An arginine stands at the head of a short, largely hydrophobic helix in our target, holo-[acyl-carrier-protein] synthase from unclassified Gammaproteobacteria. That helix and the strands beside it form the site for a 73-residue minibinder. All structures and binding effects here are computed rather than measured, and they may be mistaken.

Target sequence: MIVGIGVDIVQVSRVEHLIDKWGEKFALRILSDEELSSFSGNKIQTNFLSKQFAAKEAVSKALGTGLKGIRLSEISVLRDKKGKPFVKFSGRAAVEALVVGAKYVHVSIADERDYAIAYVIIDK

Starting binder: QEIIFEAFNLTPEQKEEIRKMLKKGASREEAIQVLNKLYNETPNKNRRRFFLALRERAAKDEKAIIAVLKALV

Predicted complex (target, then binder):
Amino acid sequence: MIVGIGVDIVQVSRVEHLIDKWGEKFALRILSDEELSSFSGNKIQTNFLSKQFAAKEAVSKALGTGLKGIRLSEISVLRDKKGKPFVKFSGRAAVEALVVGAKYVHVSIADERDYAIAYVIIDK
Amino acid sequence: QEIIFEAFNLTPEQKEEIRKMLKKGASREEAIQVLNKLYNETPNKNRRRFFLALRERAAKDEKAIIAVLKALV
């Protein structure tokens, strides 16, 4: 049974502007520790952050809360060995997911030079 | 793909405390007291944030919080 659906489109140039303005502080604000450790040997890239931001926003919409009271770092968007995205919840995001009875999260991410899009379905 | 929660493996002692509370027909106030204890005992920032958020939700929605506590044990 579908709990919710979320979609989000992120303009890469807007993320680039935030990185220019805030530097690494922007990434530290939106990424979980586990996300940060998974790319700690690599430079933070605008296209990666755009994909993560879109996915986290789409998840929050699918939960039905938006980002109200949820930190983006509480929604970790990770990749398995084959590169397939999956989601971990922590903090308040975990509480809200448990409250709605979420069991499965399906995430699809697409990007181009100028945009990243994420589509999320949450099942119980 | 199943959801993975970084909200934690509770210790056996913590799970038993929650189970005892649930067996005696937990009130909102009892749930908040247990969540306060778990919050204070938890040094990890993200795990502590989870218990804080549960406590705040318990003030608003008693049925939802009991269901969450049952799922944890």

The binder's N-terminus makes backbone hydrogen bonds with the target strands at Phe89, Lys103 and Val105. Its fourth and fifth helices cover target Ala94, Val95, Leu98 and Val99, with salt bridges to Arg92 and Glu96 alongside. Each design is built from and compared with the template, the best binder so far.

We begin with Q1S/I3T/F50L. Binder Gln1 touches target Phe86, Ile3 lies against Phe89 and residues 102 to 105, and Phe50 covers Gly91, Ala94, Val95 and Leu98. Predicted binding is weaker. No reliable pose emerges, so lost hydrophobic packing at positions 3 and 50 is only a plausible explanation.

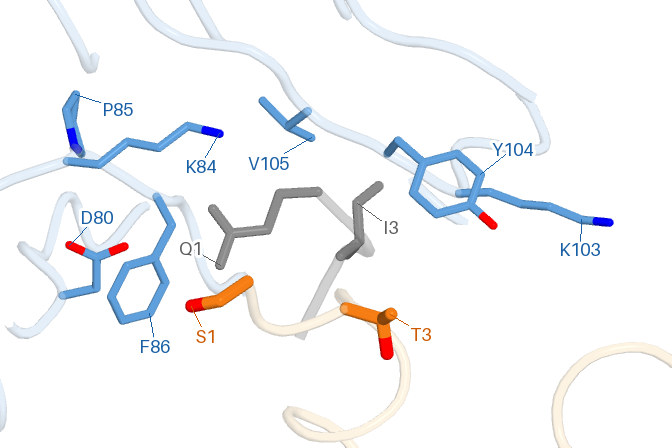
I3T and Q1S near target Phe86, Lys103 and Val105, with old side chains gray, new ones orange and target residues blue. Each close-up shows one of several predicted models, with close polar atoms joined by dashes; some don't hold up in repeat predictions, and the text doesn't count them.

A53Q lengthens a binder alanine that rests on target Arg92 and Val95. Predicted binding is essentially unchanged, and the template stays. The glutamine hydrogen-bonds to Arg92 but leaves Val95, so the gain and loss may cancel.

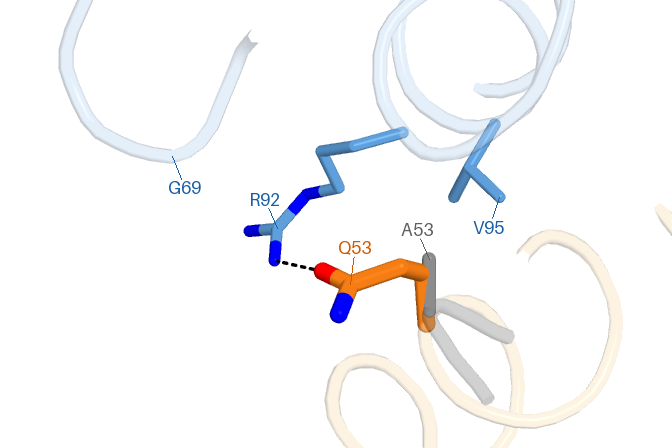
A53Q beside target Arg92 and Val95.

In I4V/F50Y/L54R, binder Ile4 starts against target Phe86 and Lys88, while Phe50 and Leu54 share Val95. This design is predicted to bind much worse. Its placement is uncertain, but a hydroxyl and a charge are probably costly to bury against a nonpolar helix face.

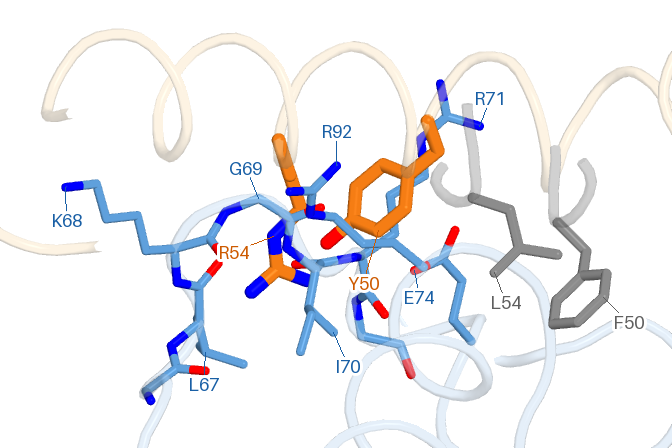
F50Y and L54R laid onto the template's pose, with target Arg71, Glu74 and Arg92.

Next comes A7H/L54V/R57E. Binder Ala7 grazes target Phe89, Leu54 touches Val95, and Arg57 lies across Val95 and Val99 while pairing with Glu96. The result is weaker predicted binding, without a dependable pose. A glutamate at 57 could repel Glu96, although the other substitutions may contribute.

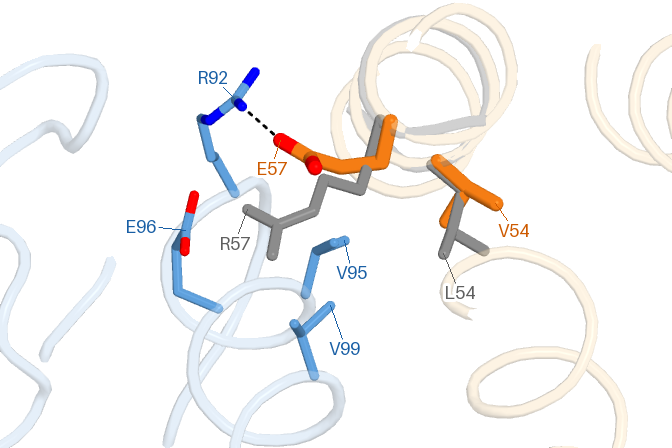
R57E and L54V near target Val95, Glu96 and Val99.

E2P/F5E/K60E alters both ends of the interface. Binder Glu2 touches target Tyr104, Phe5 sits among Phe89, Ala94, Ala97 and Leu98, and Lys60 lies near Arg92. Predicted binding is stronger, and this becomes the template. Pro2 only brushes target Val87 and Glu5 has no lasting contact, but the N-terminus shifts: binder Ile3 now hydrogen-bonds to the Phe89 backbone, and Ile4 moves onto Phe89 and Ala94. Glu60 takes over from binder Glu56 as the salt-bridge partner of Arg92. Turning repulsion into attraction probably helps, though we cannot separate that from the repacking.

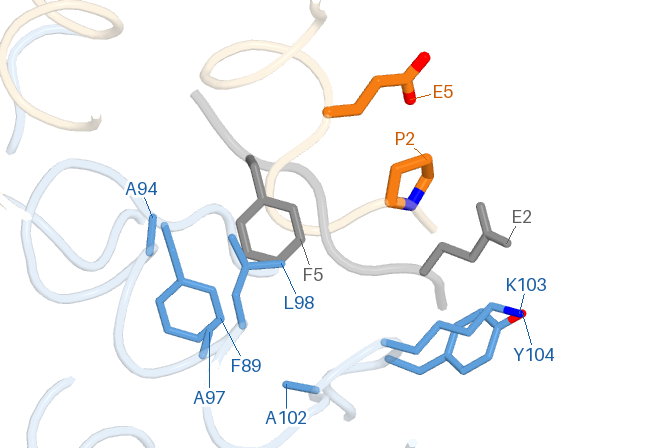
F5E and E2P with target Phe89, Ala94, Leu98 and Tyr104.

On this template, consider Q1E/I4T/R57E. Binder Gln1 skims target Phe86 and Lys103, Ile4 sits against Phe89, Ala94 and Leu98, and Arg57 touches Arg92 and Val95 and bridges to Glu96. Predicted binding is far weaker, and the pose is unresolved. A polar threonine in a hydrophobic spot and a reversed charge are both reasonable suspects.

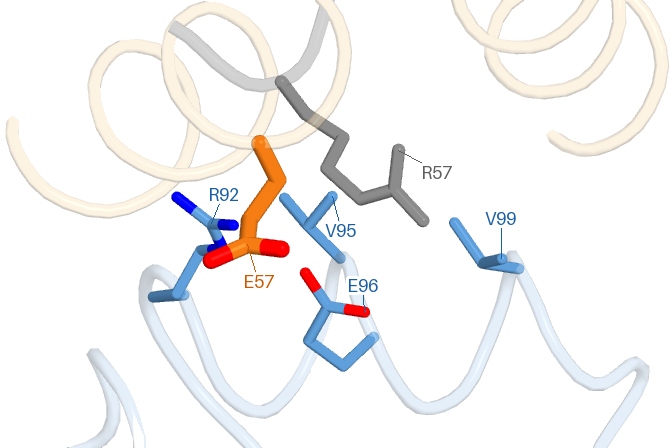
R57E overlaid on the template's pose, near target Arg92, Val95 and Glu96.

K45E/E60W/A64V changes binder Lys45, paired with target Asp33, Glu60, paired with Arg92, and Ala64, at the fringe of Val99. The design is predicted to bind worse. Neither Glu45 nor Trp60 holds a contact, and Val64 still only grazes Val99, so the lost salt bridges seem to go uncompensated.

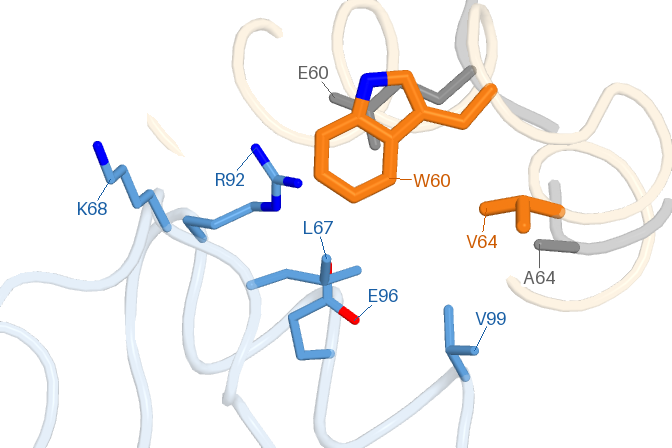
E60W and A64V near target Arg92, Glu96 and Val99.

In Q1D/E6D/R57V, binder Gln1 has only glancing contacts and Glu6 none that persist, whereas Arg57 meets target Arg92, Val95 and Glu96. Predicted binding is much weaker. There is no trustworthy pose to inspect, but valine cannot form the bridge to Glu96, which may account for part of the loss.

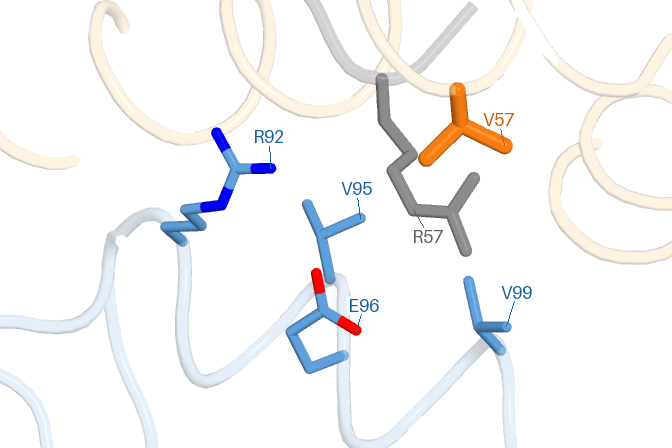
R57V with target Arg92, Val95 and Glu96.

R49K/F50N/A53R runs along the binder's fourth helix, where Arg49 brushes target Gly91, Phe50 covers Ala94, Val95 and Leu98, and Ala53 touches Arg92. Here predicted binding is weaker. Lys49 finds no stable partner, Asn50 touches Ser90 and hydrogen-bonds to the Gly91 backbone, and Arg53 lies on Gly91 and Arg92. Binder Ile3 switches its backbone bond to Lys103, and Ile4 slips from Phe89 and Ala94. New polar contacts apparently do not repay the lost hydrophobic cover.

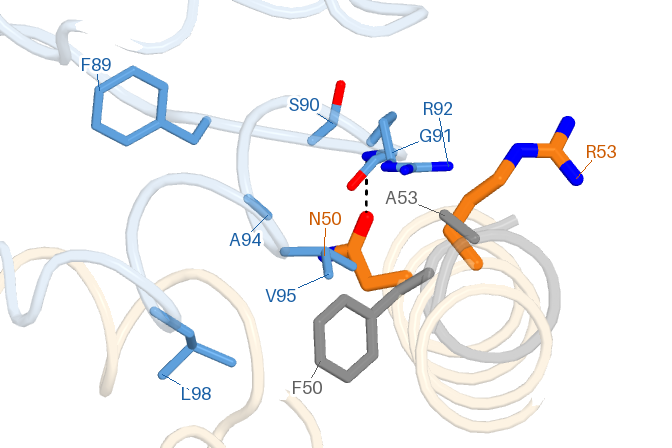
F50N and A53R near target Ser90, Gly91, Arg92 and Val95.

E6W replaces a binder glutamate that has no steady partner. The design is predicted to bind about as well as the template and is not carried forward. The tryptophan does lean on target Lys88, but this peripheral contact may bury too little to matter.

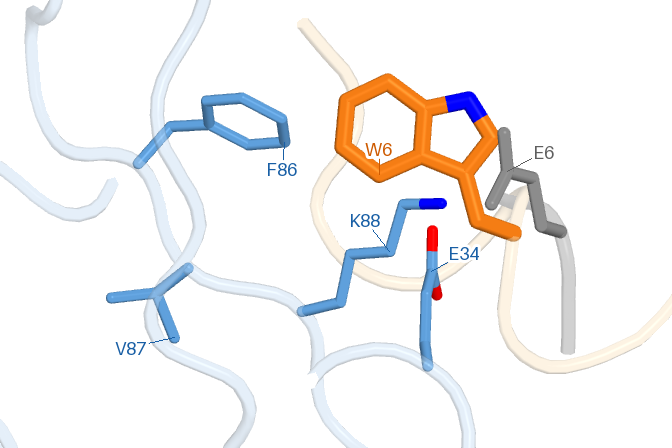
E6W beside target Phe86, Val87 and Lys88.

Now take K45H/R49L/V68W. Binder Lys45 pairs with target Asp33, Arg49 lightly meets Gly91, and Val68, in the fifth helix, rests on Leu98. This combination is predicted to bind far worse and has no clear placement. Tryptophan may be too bulky for the valine's space, and losing the lysine's charge could add to the cost.

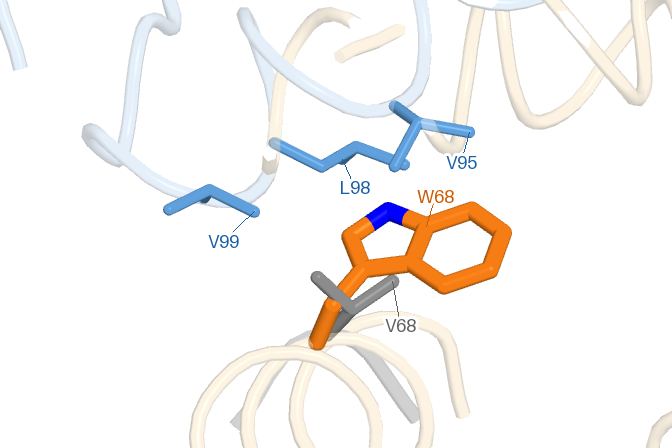
V68W placed on the template's pose, with target Val95, Leu98 and Val99.

E6Q/F50P/R57M changes the binder's unengaged Glu6, its Phe50 on the hydrophobic helix face, and its Arg57 opposite target Glu96. Predicted binding is much weaker, with no reliable pose. Proline probably distorts the fourth helix as well as removing the ring, and methionine offers length without charge.

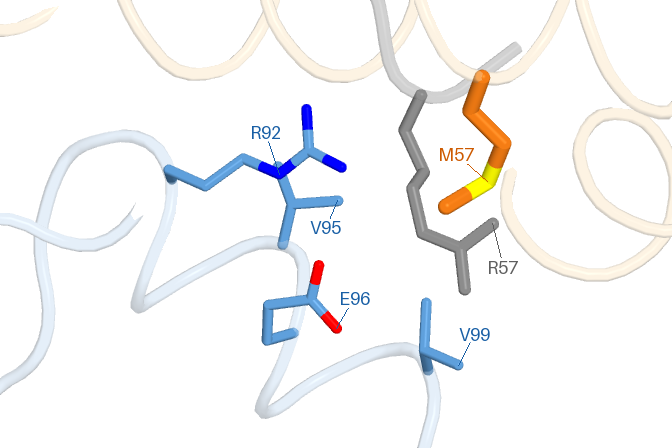
R57M near target Arg92, Val95 and Glu96.

In E6R/F8L/R57W, binder Glu6 and Phe8 have no regular target contact, while Arg57 bridges to target Glu96. The design is predicted to bind much worse, and its position is again uncertain. Loss of that bridge is a likely contributor, though Phe8 might also support the binder's own fold.

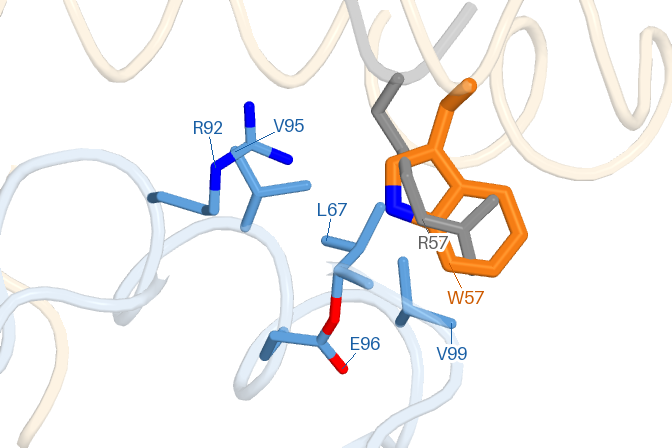
R57W with target Arg92, Val95, Glu96 and Val99.

E17Q neutralizes a glutamate in the binder's second helix that makes no steady contact with the target. Predicted binding is much stronger, and the substitution joins the template. Gln17 has no target partner either, and the only added contact is binder Arg57 packing against Glu96, with which it already pairs. The contacts do not explain so large a gain.

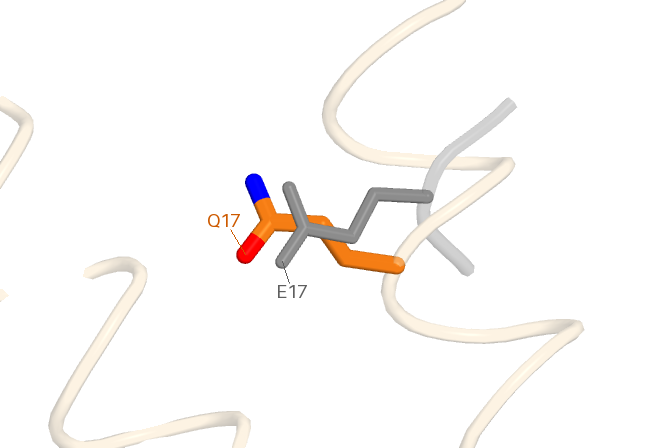
E17Q, with no target residue close enough to be drawn.

Q1S/R49A/A53G shortens binder Gln1 and Arg49, both now without stable contacts, and Ala53, which sits on target Gly91 and Arg92. Against the new template, predicted binding is far weaker. Ser1 merely brushes Lys88, Ala49 Gly91, and Gly53 Arg92 and Val95. Glycine may cost both packing and helix stability, but its effect is not isolated.

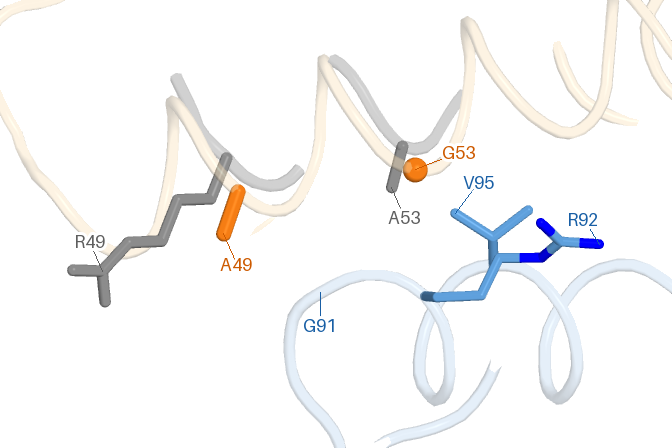
A53G and R49A near target Gly91, Arg92 and Val95.

Q1S alone changes just the binder's unengaged terminal glutamine. It is predicted to bind much worse. Ser1 grazes target Lys103 and binder Arg49 gains a salt bridge to Glu74, neither of which explains the drop. Notice that we therefore cannot assign the preceding loss to glycine.

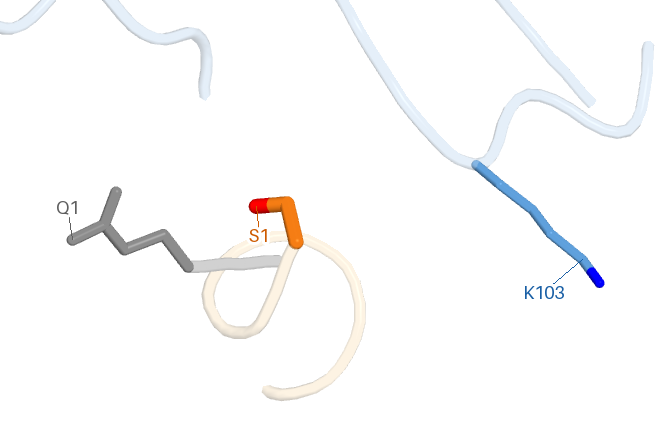
Q1S near target Lys103, with the template laid onto the new pose.

A7V/F50M/L72A surrounds target Leu98: binder Ala7 skims it, Leu72 rests on it, and Phe50 covers it along with Ala94 and Val95. Much weaker predicted binding follows. Val7 reaches Ala94 and binder Glu6 pairs with Lys88, but Met50 scarcely meets Gly91 and Val95, and Ala72 loses contact. Binder Ile3 also loses its backbone bond to Phe89, and Ile4 leaves Phe89 and Ala94. The hydrophobic cluster appears to loosen as a whole.

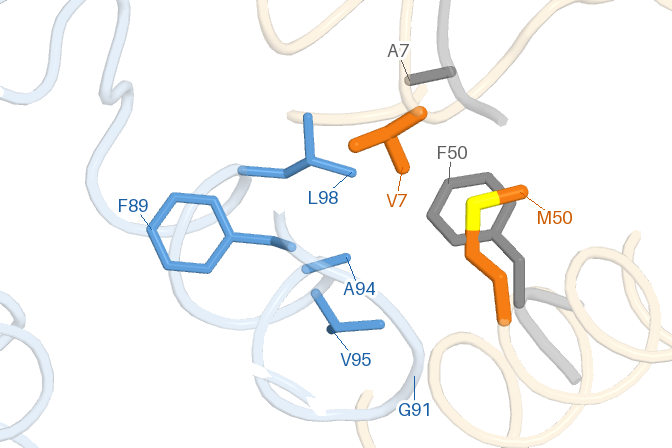
F50M and A7V with target Phe89, Ala94, Val95 and Leu98.

E6K reverses the charge of a binder glutamate in slight contact with target Phe89. The design is predicted to bind far worse. Lys6 has no steady partner, and binder Leu72 comes off Leu98. Since neutral tryptophan is tolerated here on the earlier template, a positive charge near target Lys88 may be the trouble, although no direct repulsion is seen.

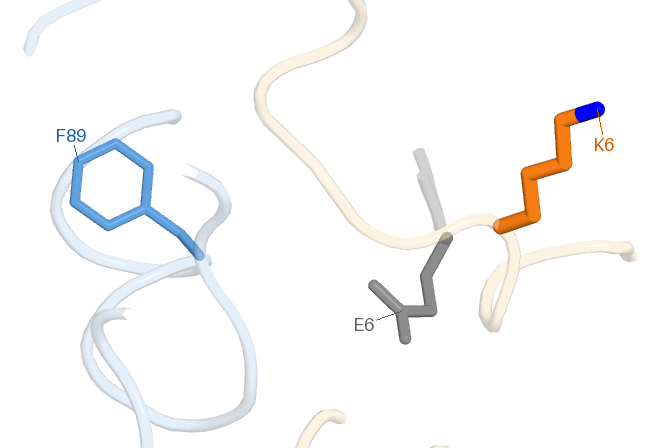
E6K beside target Phe89.

In R57A/E60K/V68A, binder Arg57 starts paired with target Glu96, Glu60 with Arg92, and Val68 lies against Leu98 and Val99. Predicted binding is far weaker, and no credible pose remains. Removing the salt bridges while shrinking a hydrophobic contact probably undermines both sides of the grip on the helix.

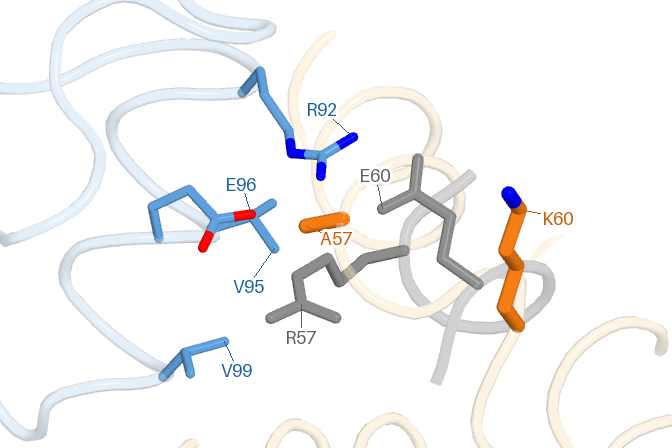
R57A and E60K superposed on the template's pose, near target Arg92, Val95 and Glu96.

The best design overall carries E2P/F5E/E17Q/K60E and is predicted to bind much better than the starting binder. In its confidently modelled interface, binder Glu5 also forms a salt bridge with target Lys88.

Final binder: QPIIEEAFNLTPEQKEQIRKMLKKGASREEAIQVLNKLYNETPNKNRRRFFLALRERAAEDEKAIIAVLKALV

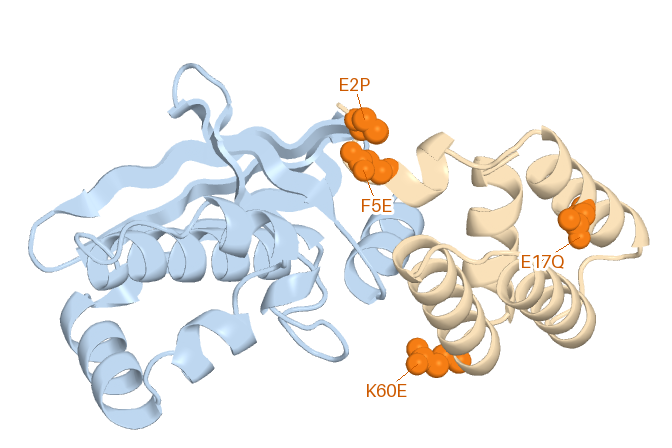
The whole final complex, with the target pale blue, the binder pale orange and side chains that differ from the start as orange spheres.

What does this target want from a binder? The predictions favor hydrophobic cover over target Phe89, Ala94, Val95, Leu98 and Val99. The binder supplies it with phenylalanine at 50 and aliphatic side chains at 3, 4, 54, 68 and 72, while the backbone of Ile3 hydrogen-bonds to Phe89. Around that patch they favor complementary charges: arginine at 57 for target Glu96, glutamate at 60 for Arg92, and perhaps glutamate at 5 for Lys88. Alanine suffices at 53, and glutamines at 1 and 17 are preferred for reasons the contacts do not reveal.

The predictions argue against lysine at binder position 6 and, less directly, against polar side chains or large changes of size in the hydrophobic cluster at 3, 4, 50, 54, 68 and 72. Every design that replaces Phe50 or Arg57 is predicted to bind worse. Those substitutions always come with others, so neither effect is isolated, but the pattern favors keeping both residues.